The target is a globin domain-containing protein from Pseudomonadales.

Target sequence: MNHSELINLSLEQAVAALGDPTDPVFELMYTRHPELKEFLREDNSWQNYMIQEILQNLMAMSEDPSVALAIIRDMTQHHQMIGITAETFKGLYQALLDTIVPVLSGPLRDEMVTLWQDTINRINHSVDSAF

Starting antibody Fv: VH: EVQLLESGGGLVQPGGSLRLSCAASGFNFNFYAMSWVRQAPGKGLEWVSAITPFGVSTYYADSVKGRFTISRDNSKNTLYLQMNSLRAEDTAVYYCVKQMNKPPTTPSDKTESWGRGTTVTVSS VL: QSVLTQPPSVSEAPGQRVTIACSGSSSIFRNYYMSWYQQLPGKAPTLLIYYDNNRASGVSDRFSGSKSGTSASLAISGLQSEDEADYYCAAFDINTDTWVFGGGTKVTVL

Here is the predicted structure of the unmutated complex.
């Protein structure tokens, strides 16, 4: 099973168990990065857009990492301009993984977890090198 | 403010093909299973096909297996139904459906959303 | 014939209560959640009831769902002319990995 298929399988298991994981992901983010609470409003649909963006980036990493990392660095700079630190932005990838890991199962579980962690490590390295 | 907009319906002869599209907005398309449901003129609802949020699994009613193919492009927030070898019995309004998550976690998760439908007419 | 059976029509006077039955095998009713849909004339269906007895967002509390071993019910209290529509029950059929709909019930307000 290729990397893109493993990412999709892990996300399908997560949705089957959790539904839309946005709320539990952002509970972790607010615990780890309390400054993000400054963006809370009556309408928090921005949380859904951030999740959608990082899912697109994770899929791009499995297909063309060099292009994906360039996009991720650009998005990190853009978020810093609006007050979201690079540390907070890249922490979203880890928070998503930490939310889904407990519900992953089956013979490919360890492969899925390893792939996610390796992908996140590459993202973190690229972002840390640029900022 | 979920919106589902079907297109691609029309008049086609038996044995012909059509491709339906459903443009989605107002929700995280990636996290929701999607389905097609049809309704023949003057008849009840018939489920046609479903696809899981990331496309790992697809499901079909027996009446369409081998002729119809469901797919999605999550980068474009679009659901598709390729319909081949069309028959008179396929004449219907085709609805795009955003399925409810299990478990529901937000107000939008507590509802299932249906498009307004696109009409397919298979006539000789 | 549908796996889920509904009466073809029911009617009642305004302000009254109407109940629509949905019957099927005990395995469907034990294993799967029931849903109910309203279809107003010329419109797409809308979800009324999910998980047997929960109202979808924006649905009036005049609508209620229930389920027992081999049947489910939709009740409409305080019947209004705007309730005149077709109503469908639905369930997921694990044997075919498909959704199944009842044949529908036309509600007429007298």
């Amino acid at each position: 099973m290729n990397h893109s298929e493993l990412i999709n399988l892990s996300l399908e298991q997560a949705v089957a168990a959790l539904g839309d994981p946005t709320d539990p992901v952002f509970e972790l983010m607010y615990t780890r990065h309390p400054e993000l609470k400054e963006f809370l409003r009556e309408d928090n649909s921005w949380q859904n857009y951030m999740i959608q963006e990082i899912l697109q980036n994770l899929m791009a990493m499995s297909e063309d990492p060099s292009v994906a990392l360039a996009i991720i660095r650009d998005m990190t700079q853009h978020h810093q301009m609006i007050g979201i630190t690079a540390e907070t932005f890249k922490g979203l990838y880890q928070a998503l993984l930490d939310t889904i890991v407990p519900v992953l199962s089956g013979p490919l579980r360890d492969e899925m977890v390893t792939l996610w962690q390796d992908t996140i490590n590459r993202i973190n390295h690229s972002v840390d090198s640029a900022f | 403010e979920v919106q589902l907009l079907e297109s691609g319906g029309g008049l086609v002869q038996p044995g012909g093909s059509l491709r339906l599209s459903c443009a989605a907005s107002g929700f995280n398309f990636n996290f929701y299973a999607m389905s097609w449901v049809r309704q023949a003129p003057g008849k009840g609802l018939e489920w046609v096909s479903a696809i899981t949020p990331f496309g790992v699994s697809t499901y079909y009613a027996d009446s369409v297996k081998g002729r119809f193919t469901i797919s999605r492009d999550n980068s474009k927030n679009t659901l598709y139904l390729q319909m081949n070898s069309l028959r008179a019995e396929d004449t219907a309004v085709y609805y795009c459906v955003k399925q409810m998550n299990k478990p529901p976690t937000t107000p939008s998760d507590k509802t299932e959303s249906w498009g307004r439908g696109t009409t397919v007419t298979v006539s000789s | 014939q549908s796996v889920l059976t509904q009466p073809p029509s029911v009617s009642e006077a305004p302000g009254q209560r109407v109940t629509i039955a949905c019957s099927g095998s005990s395995s469907i009713f034990r294993n799967y959640y029931m849903s109910w849909y309203q279809q107003l004339p010329g419109k797409a269906p809308t979800l009324l009831i999910y998980y047997d007895n929960n109202r979808a967002s924006g649905v009036s509390d005049r609508f209620s769902g229930s389920k027992s071993g081999t049947s489910a019910s939709l009740a409409i209290s305080g019947l209004q002319s705007e309730d005149e529509a077709d109503y469908y029950c639905a369930a997921f059929d694990i044997n075919t990995d498909t959704w199944v709909f009842g044949g529908g019930t036309k509600v007429t307000v007298l």

Every structure and effect I describe comes from a computed prediction of the interface, and none is measured.

We begin with D to S at position L:97, in CDR-L3. In this variant, predicted recognition of the target is poorer than in the starting design, which remains our template, the best design so far. I number each chain sequentially, with H: for heavy, L: for light and no prefix for target residues. L:D97 has no lasting contact with the target, yet with serine the antibody finds no reliable pose. The contacts don't explain this.

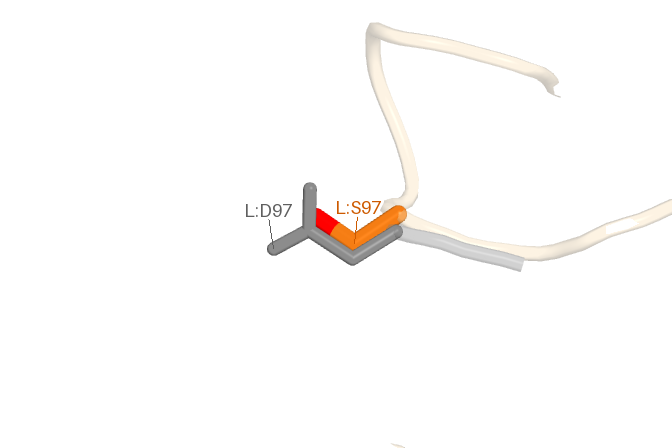
D to S at position L:97, overlaid on the template's pose with no target residue near enough to draw; in the close-ups, old side chains are gray, new ones orange and target residues blue. In every panel, a dashed line is a polar contact in that particular model; the text counts only contacts that most of the models share.

Round two takes us to CDR-H2. If we change F to W at position H:54, binding is likely to be poorer. H:F54 rests against N8, L11 and E12 on a target helix, and its backbone hydrogen-bonds to E12. With tryptophan, the placement becomes uncertain. The larger ring system may fit this surface less well, and we keep phenylalanine.

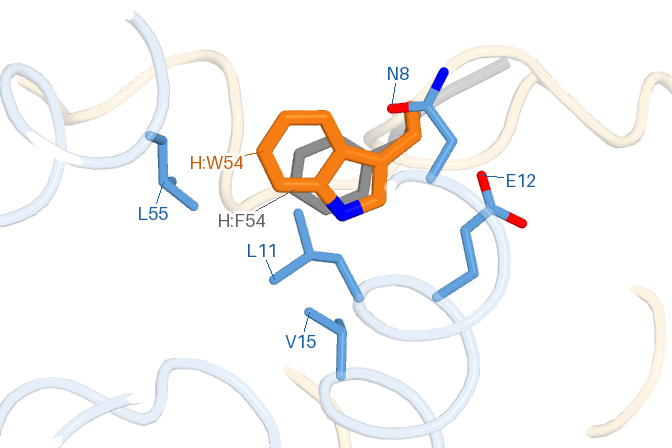
F to W at position H:54, overlaid on the template's pose near target N8, L11, E12, V15 and L55.

As for N to Y at position H:101, in CDR-H3, predicted binding suffers. The asparagine lies against G19 in a target loop, whereas the tyrosine variant has no dependable pose. Glycine lets a neighbor come right up to the backbone, so I suspect that a large ring is hard to accommodate here.

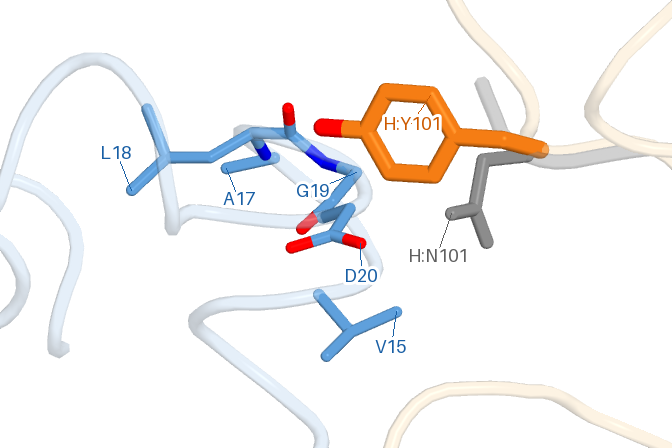
N to Y at position H:101, overlaid on the template's pose near target V15, A17, L18, G19 and D20.

Next is N to T at position H:28, in CDR-H1, a mutation expected to weaken the complex. H:N28 leans on N48 and hydrogen-bonds to its backbone. Threonine is also polar, but it is shorter and branched, and may not reach the same partner. No convincing pose emerges to check that against.

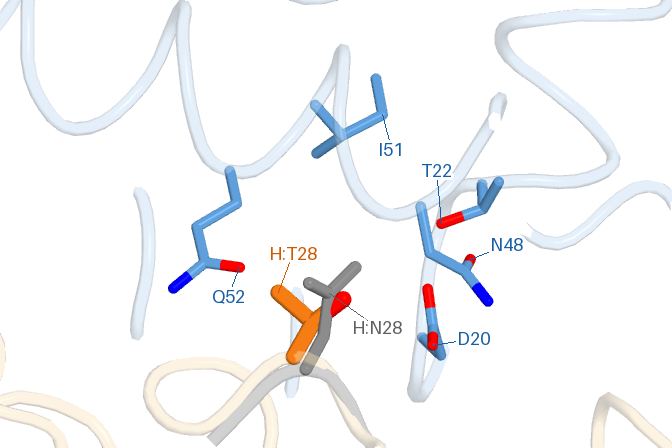
N to T at position H:28, overlaid on the template's pose near target D20, T22, N48, I51 and Q52.

Staying in that loop, we try F to A at position H:31. In this variant, predicted recognition is poorer than in the template. The phenylalanine nestles among V15, D20, P21, I51 and L55, a largely hydrophobic patch where two helices and a loop meet. Alanine's methyl group would leave most of that space empty, which plausibly explains why the antibody has no clear placement.

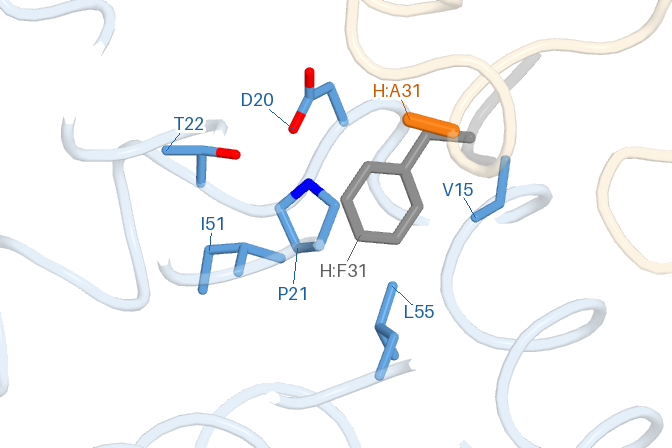
F to A at position H:31, overlaid on the template's pose near target V15, D20, P21, T22, I51 and L55.

If, in round six, we change P to N at position H:53, binding is likely to be poorer. This CDR-H2 proline only grazes E12 and V15, yet the asparagine variant yields no trustworthy pose. Proline restricts the backbone, so its job may be to shape the loop for its neighbors, which hydrogen-bond to E12. The template is still the starting design.

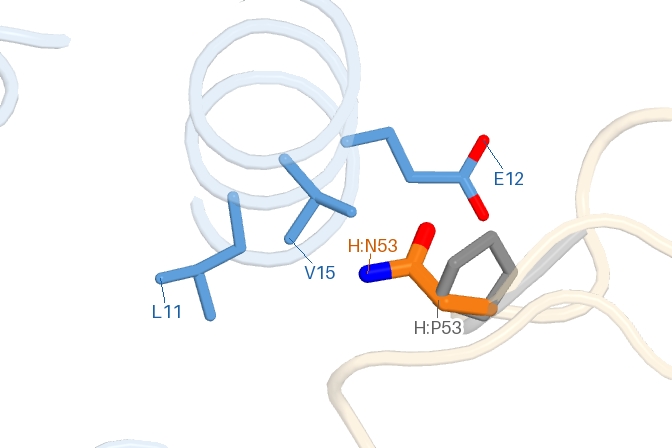
P to N at position H:53, overlaid on the template's pose near target L11, E12 and V15.

Turning to P to V at position H:103, in CDR-H3, predicted binding improves greatly. The proline sits against L18, while the valine brushes lightly along A16, A17, L18 and G19, where the helix ends. Such light contacts hardly account for so large a gain. Perhaps valine frees the backbone while staying compact enough for this small nonpolar edge. This variant becomes the template.

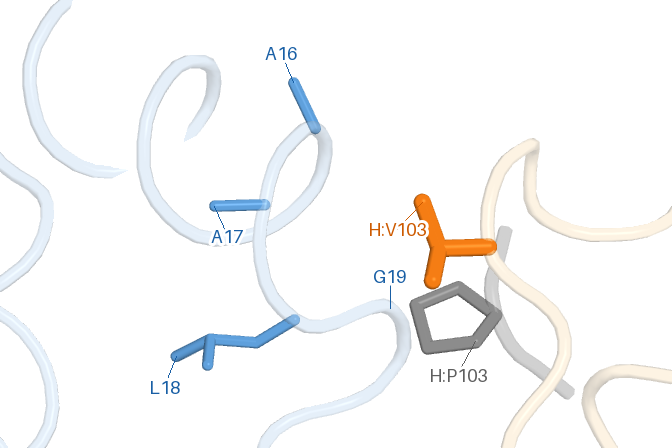
P to V at position H:103, beside target A16, A17, L18 and G19.

Now consider T to D at position H:111, further along CDR-H3, which is expected to weaken the complex severely. Neither residue keeps a contact with the target, but the pose shifts. The new negative charge might disturb the loop or be unwelcome near this acidic target, though the contacts cannot tell us. Threonine stays.

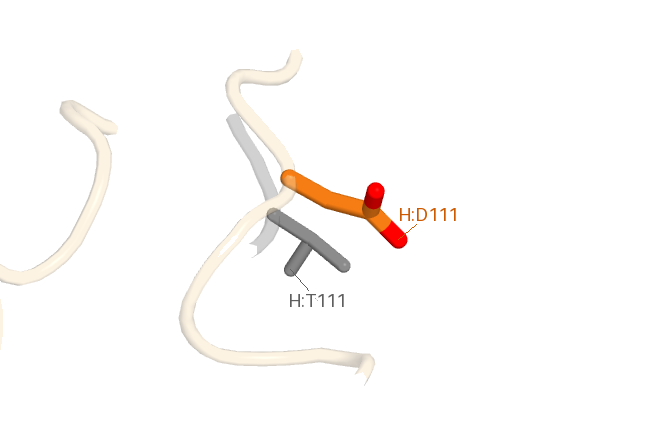
T to D at position H:111, with no target residue near enough to draw.

Round nine is F to I at position H:54. Here, predicted recognition is far poorer than in the template. In place of the ring's packing on N8, L11 and E12, and the backbone bond to E12, we get an unreliable pose. Isoleucine and tryptophan are both hydrophobic and both lose, so I infer that the size and flat shape of phenylalanine matter.

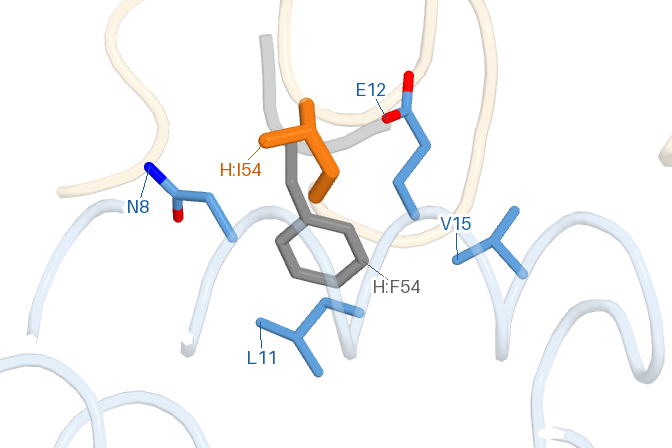
F to I at position H:54, beside target N8, L11, E12 and V15.

If we change N to G at position H:101, binding is likely to be much poorer. Glycine removes the side chain that meets G19 and may make the loop floppier, and no firm pose is found. Taken with the tyrosine result, this suggests that the site suits a modest polar side chain, able to approach the target's backbone without crowding it.

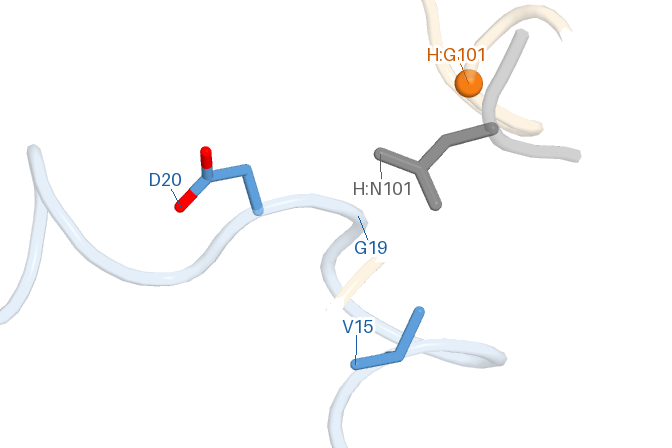
N to G at position H:101, overlaid on the template's pose near target V15, G19 and D20.

With F to Y at position H:31, predicted binding suffers badly. We add only a hydroxyl to the ring that sits among V15, D20, P21, I51 and L55, and the pose is no longer credible. That hydroxyl may lack room or a hydrogen-bond partner. Since alanine also loses, the patch seems to want filling with something entirely nonpolar.

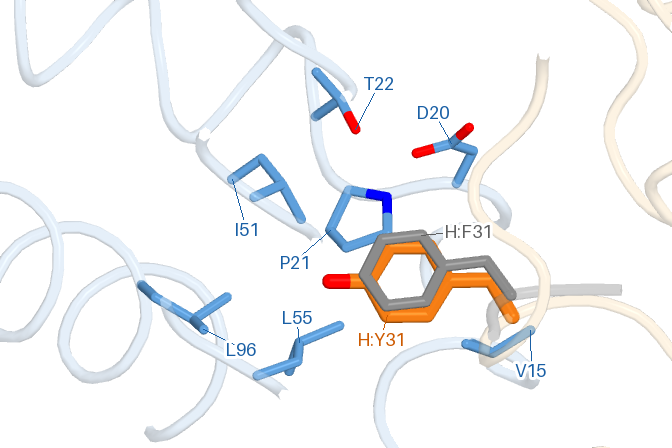
F to Y at position H:31, overlaid on the template's pose near target V15, D20, P21, T22, I51, L55 and L96.

Round twelve brings D to S at position H:109, in CDR-H3, and it is expected to strengthen the complex. In the template, H:D109 hydrogen-bonds to the backbone of D20, but it also places a negative charge close to that residue's own. Serine has no persistent target contact. So we give up a hydrogen bond and still gain, probably because the repulsion costs more than the bond is worth. The new template carries both H:V103 and H:S109.

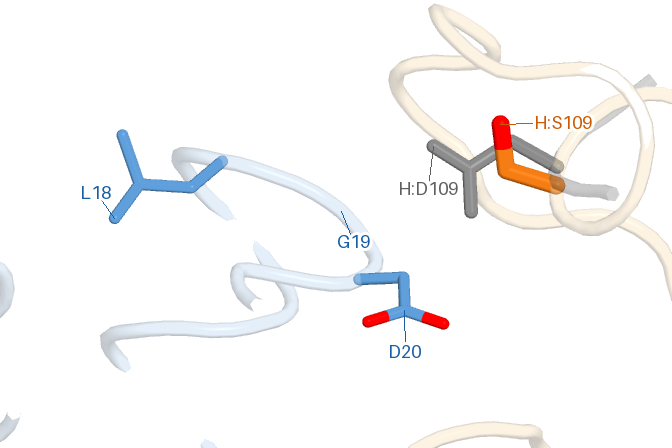
D to S at position H:109, beside target L18, G19 and D20.

Back in CDR-H2, we try G to I at position H:55. In this variant, predicted recognition is far poorer than in the template. The glycine's backbone hydrogen-bonds to E12. Isoleucine turns up in a different pose, lying against D20, P21 and L55, with a backbone hydrogen bond to Q52. That is the area H:F31 occupies in the template. A branched side chain probably cannot fit the original turn, so the new contacts come at the price of the old arrangement.

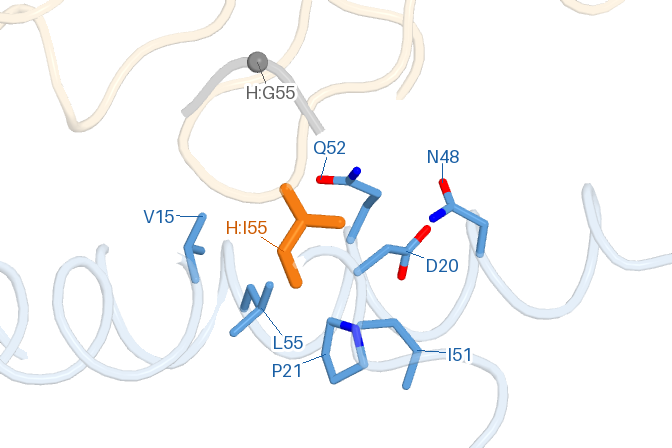
G to I at position H:55, with the earlier binder overlaid on the new pose near target V15, D20, P21, N48, I51, Q52 and L55.

If we change V to L at position H:103, binding is likely to be much poorer. Valine skims the stretch from A16 to G19, while leucine, just one carbon larger, leaves the pose unresolved. Valine thus outperforms both proline and leucine, so nonpolar character alone is not enough. Its short shape, branched close to the backbone, may be what suits the loop.

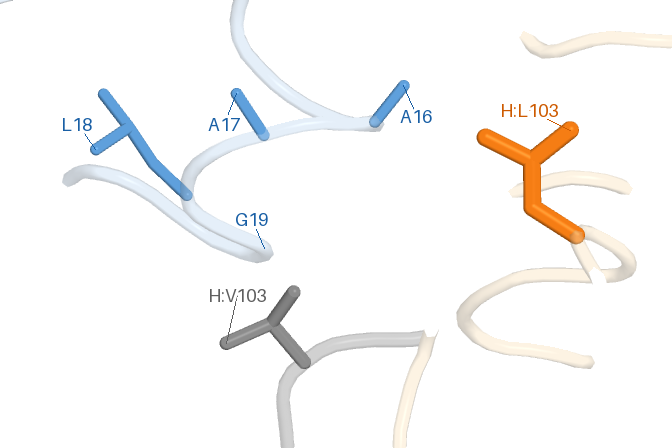
V to L at position H:103, overlaid on the template's pose near target A16, A17, L18 and G19.

On V to F at position H:56, in CDR-H2, predicted binding suffers heavily. The valine packs against N8 and E12, with a backbone hydrogen bond to E12. Phenylalanine appears in another pose, against V15, G19, D20, P21 and L55. As at H:55, a larger hydrophobic residue ends up on the patch that H:F31 normally fills, perhaps because it is too bulky for its original place. We keep valine.

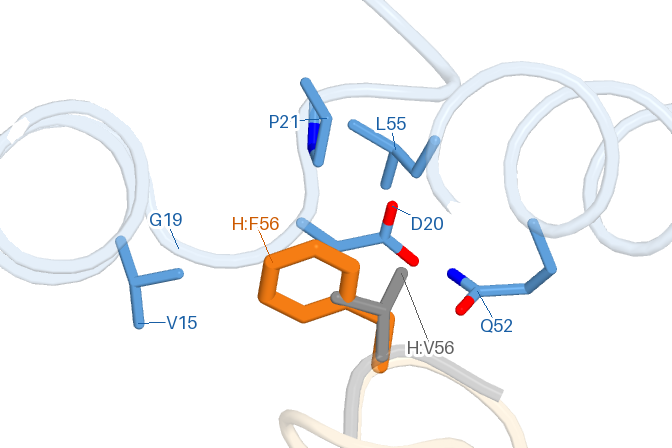
V to F at position H:56, with the earlier binder overlaid on the new pose near target V15, G19, D20, P21, Q52 and L55.

The best design overall, then, carries P to V at position H:103 and D to S at position H:109. It is predicted to bind far better than the starting design, although confidence in its interface is only moderate.

Final antibody Fv: VH: EVQLLESGGGLVQPGGSLRLSCAASGFNFNFYAMSWVRQAPGKGLEWVSAITPFGVSTYYADSVKGRFTISRDNSKNTLYLQMNSLRAEDTAVYYCVKQMNKVPTTPSSKTESWGRGTTVTVSS VL: QSVLTQPPSVSEAPGQRVTIACSGSSSIFRNYYMSWYQQLPGKAPTLLIYYDNNRASGVSDRFSGSKSGTSASLAISGLQSEDEADYYCAAFDINTDTWVFGGGTKVTVL

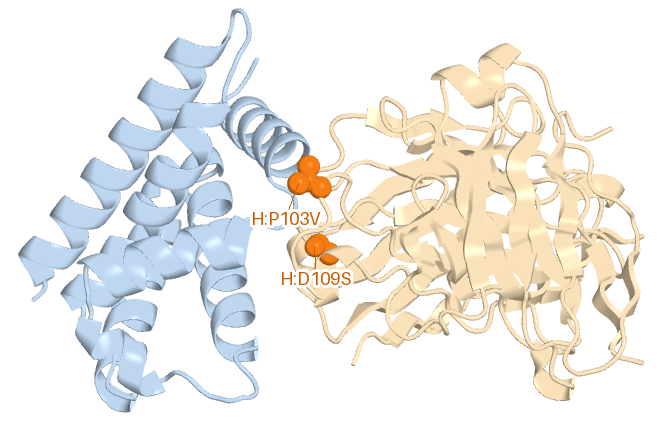
The whole final complex, with the target pale blue, the binder pale orange and the side chains that differ from the start as orange spheres.

So what does this target want from a binder? The predictions favor an interface carried by the heavy chain. In CDR-H1, they favor phenylalanine at H:31, filling the patch around V15, P21, I51 and L55, and asparagine at H:28, against N48 and Q52. Alongside, H:N30 touches L55 and H:Y32 hydrogen-bonds to D20, though neither is varied here.

In CDR-H2, they favor a compact loop wrapped around E12, with hydrogen bonds from H:T52 and the backbone of H:F54, H:G55 and H:V56. That means keeping proline at H:53, a single flat ring at H:54, glycine at H:55 and a small side chain at H:56.

In CDR-H3, they favor asparagine at H:101, which in the final model meets G19 and hydrogen-bonds to the backbone of D20, together with valine at H:103 and a small neutral residue at H:109. The untested H:T106 rests on D23.

They disfavor extra bulk at these close-fitting sites, stripping back H:F31 or H:N101, a hydroxyl on the H:31 ring, and negative charge beside D20. They also favor keeping L:D97 and H:T111, so even a residue with no stable target contact should not be assumed free to change.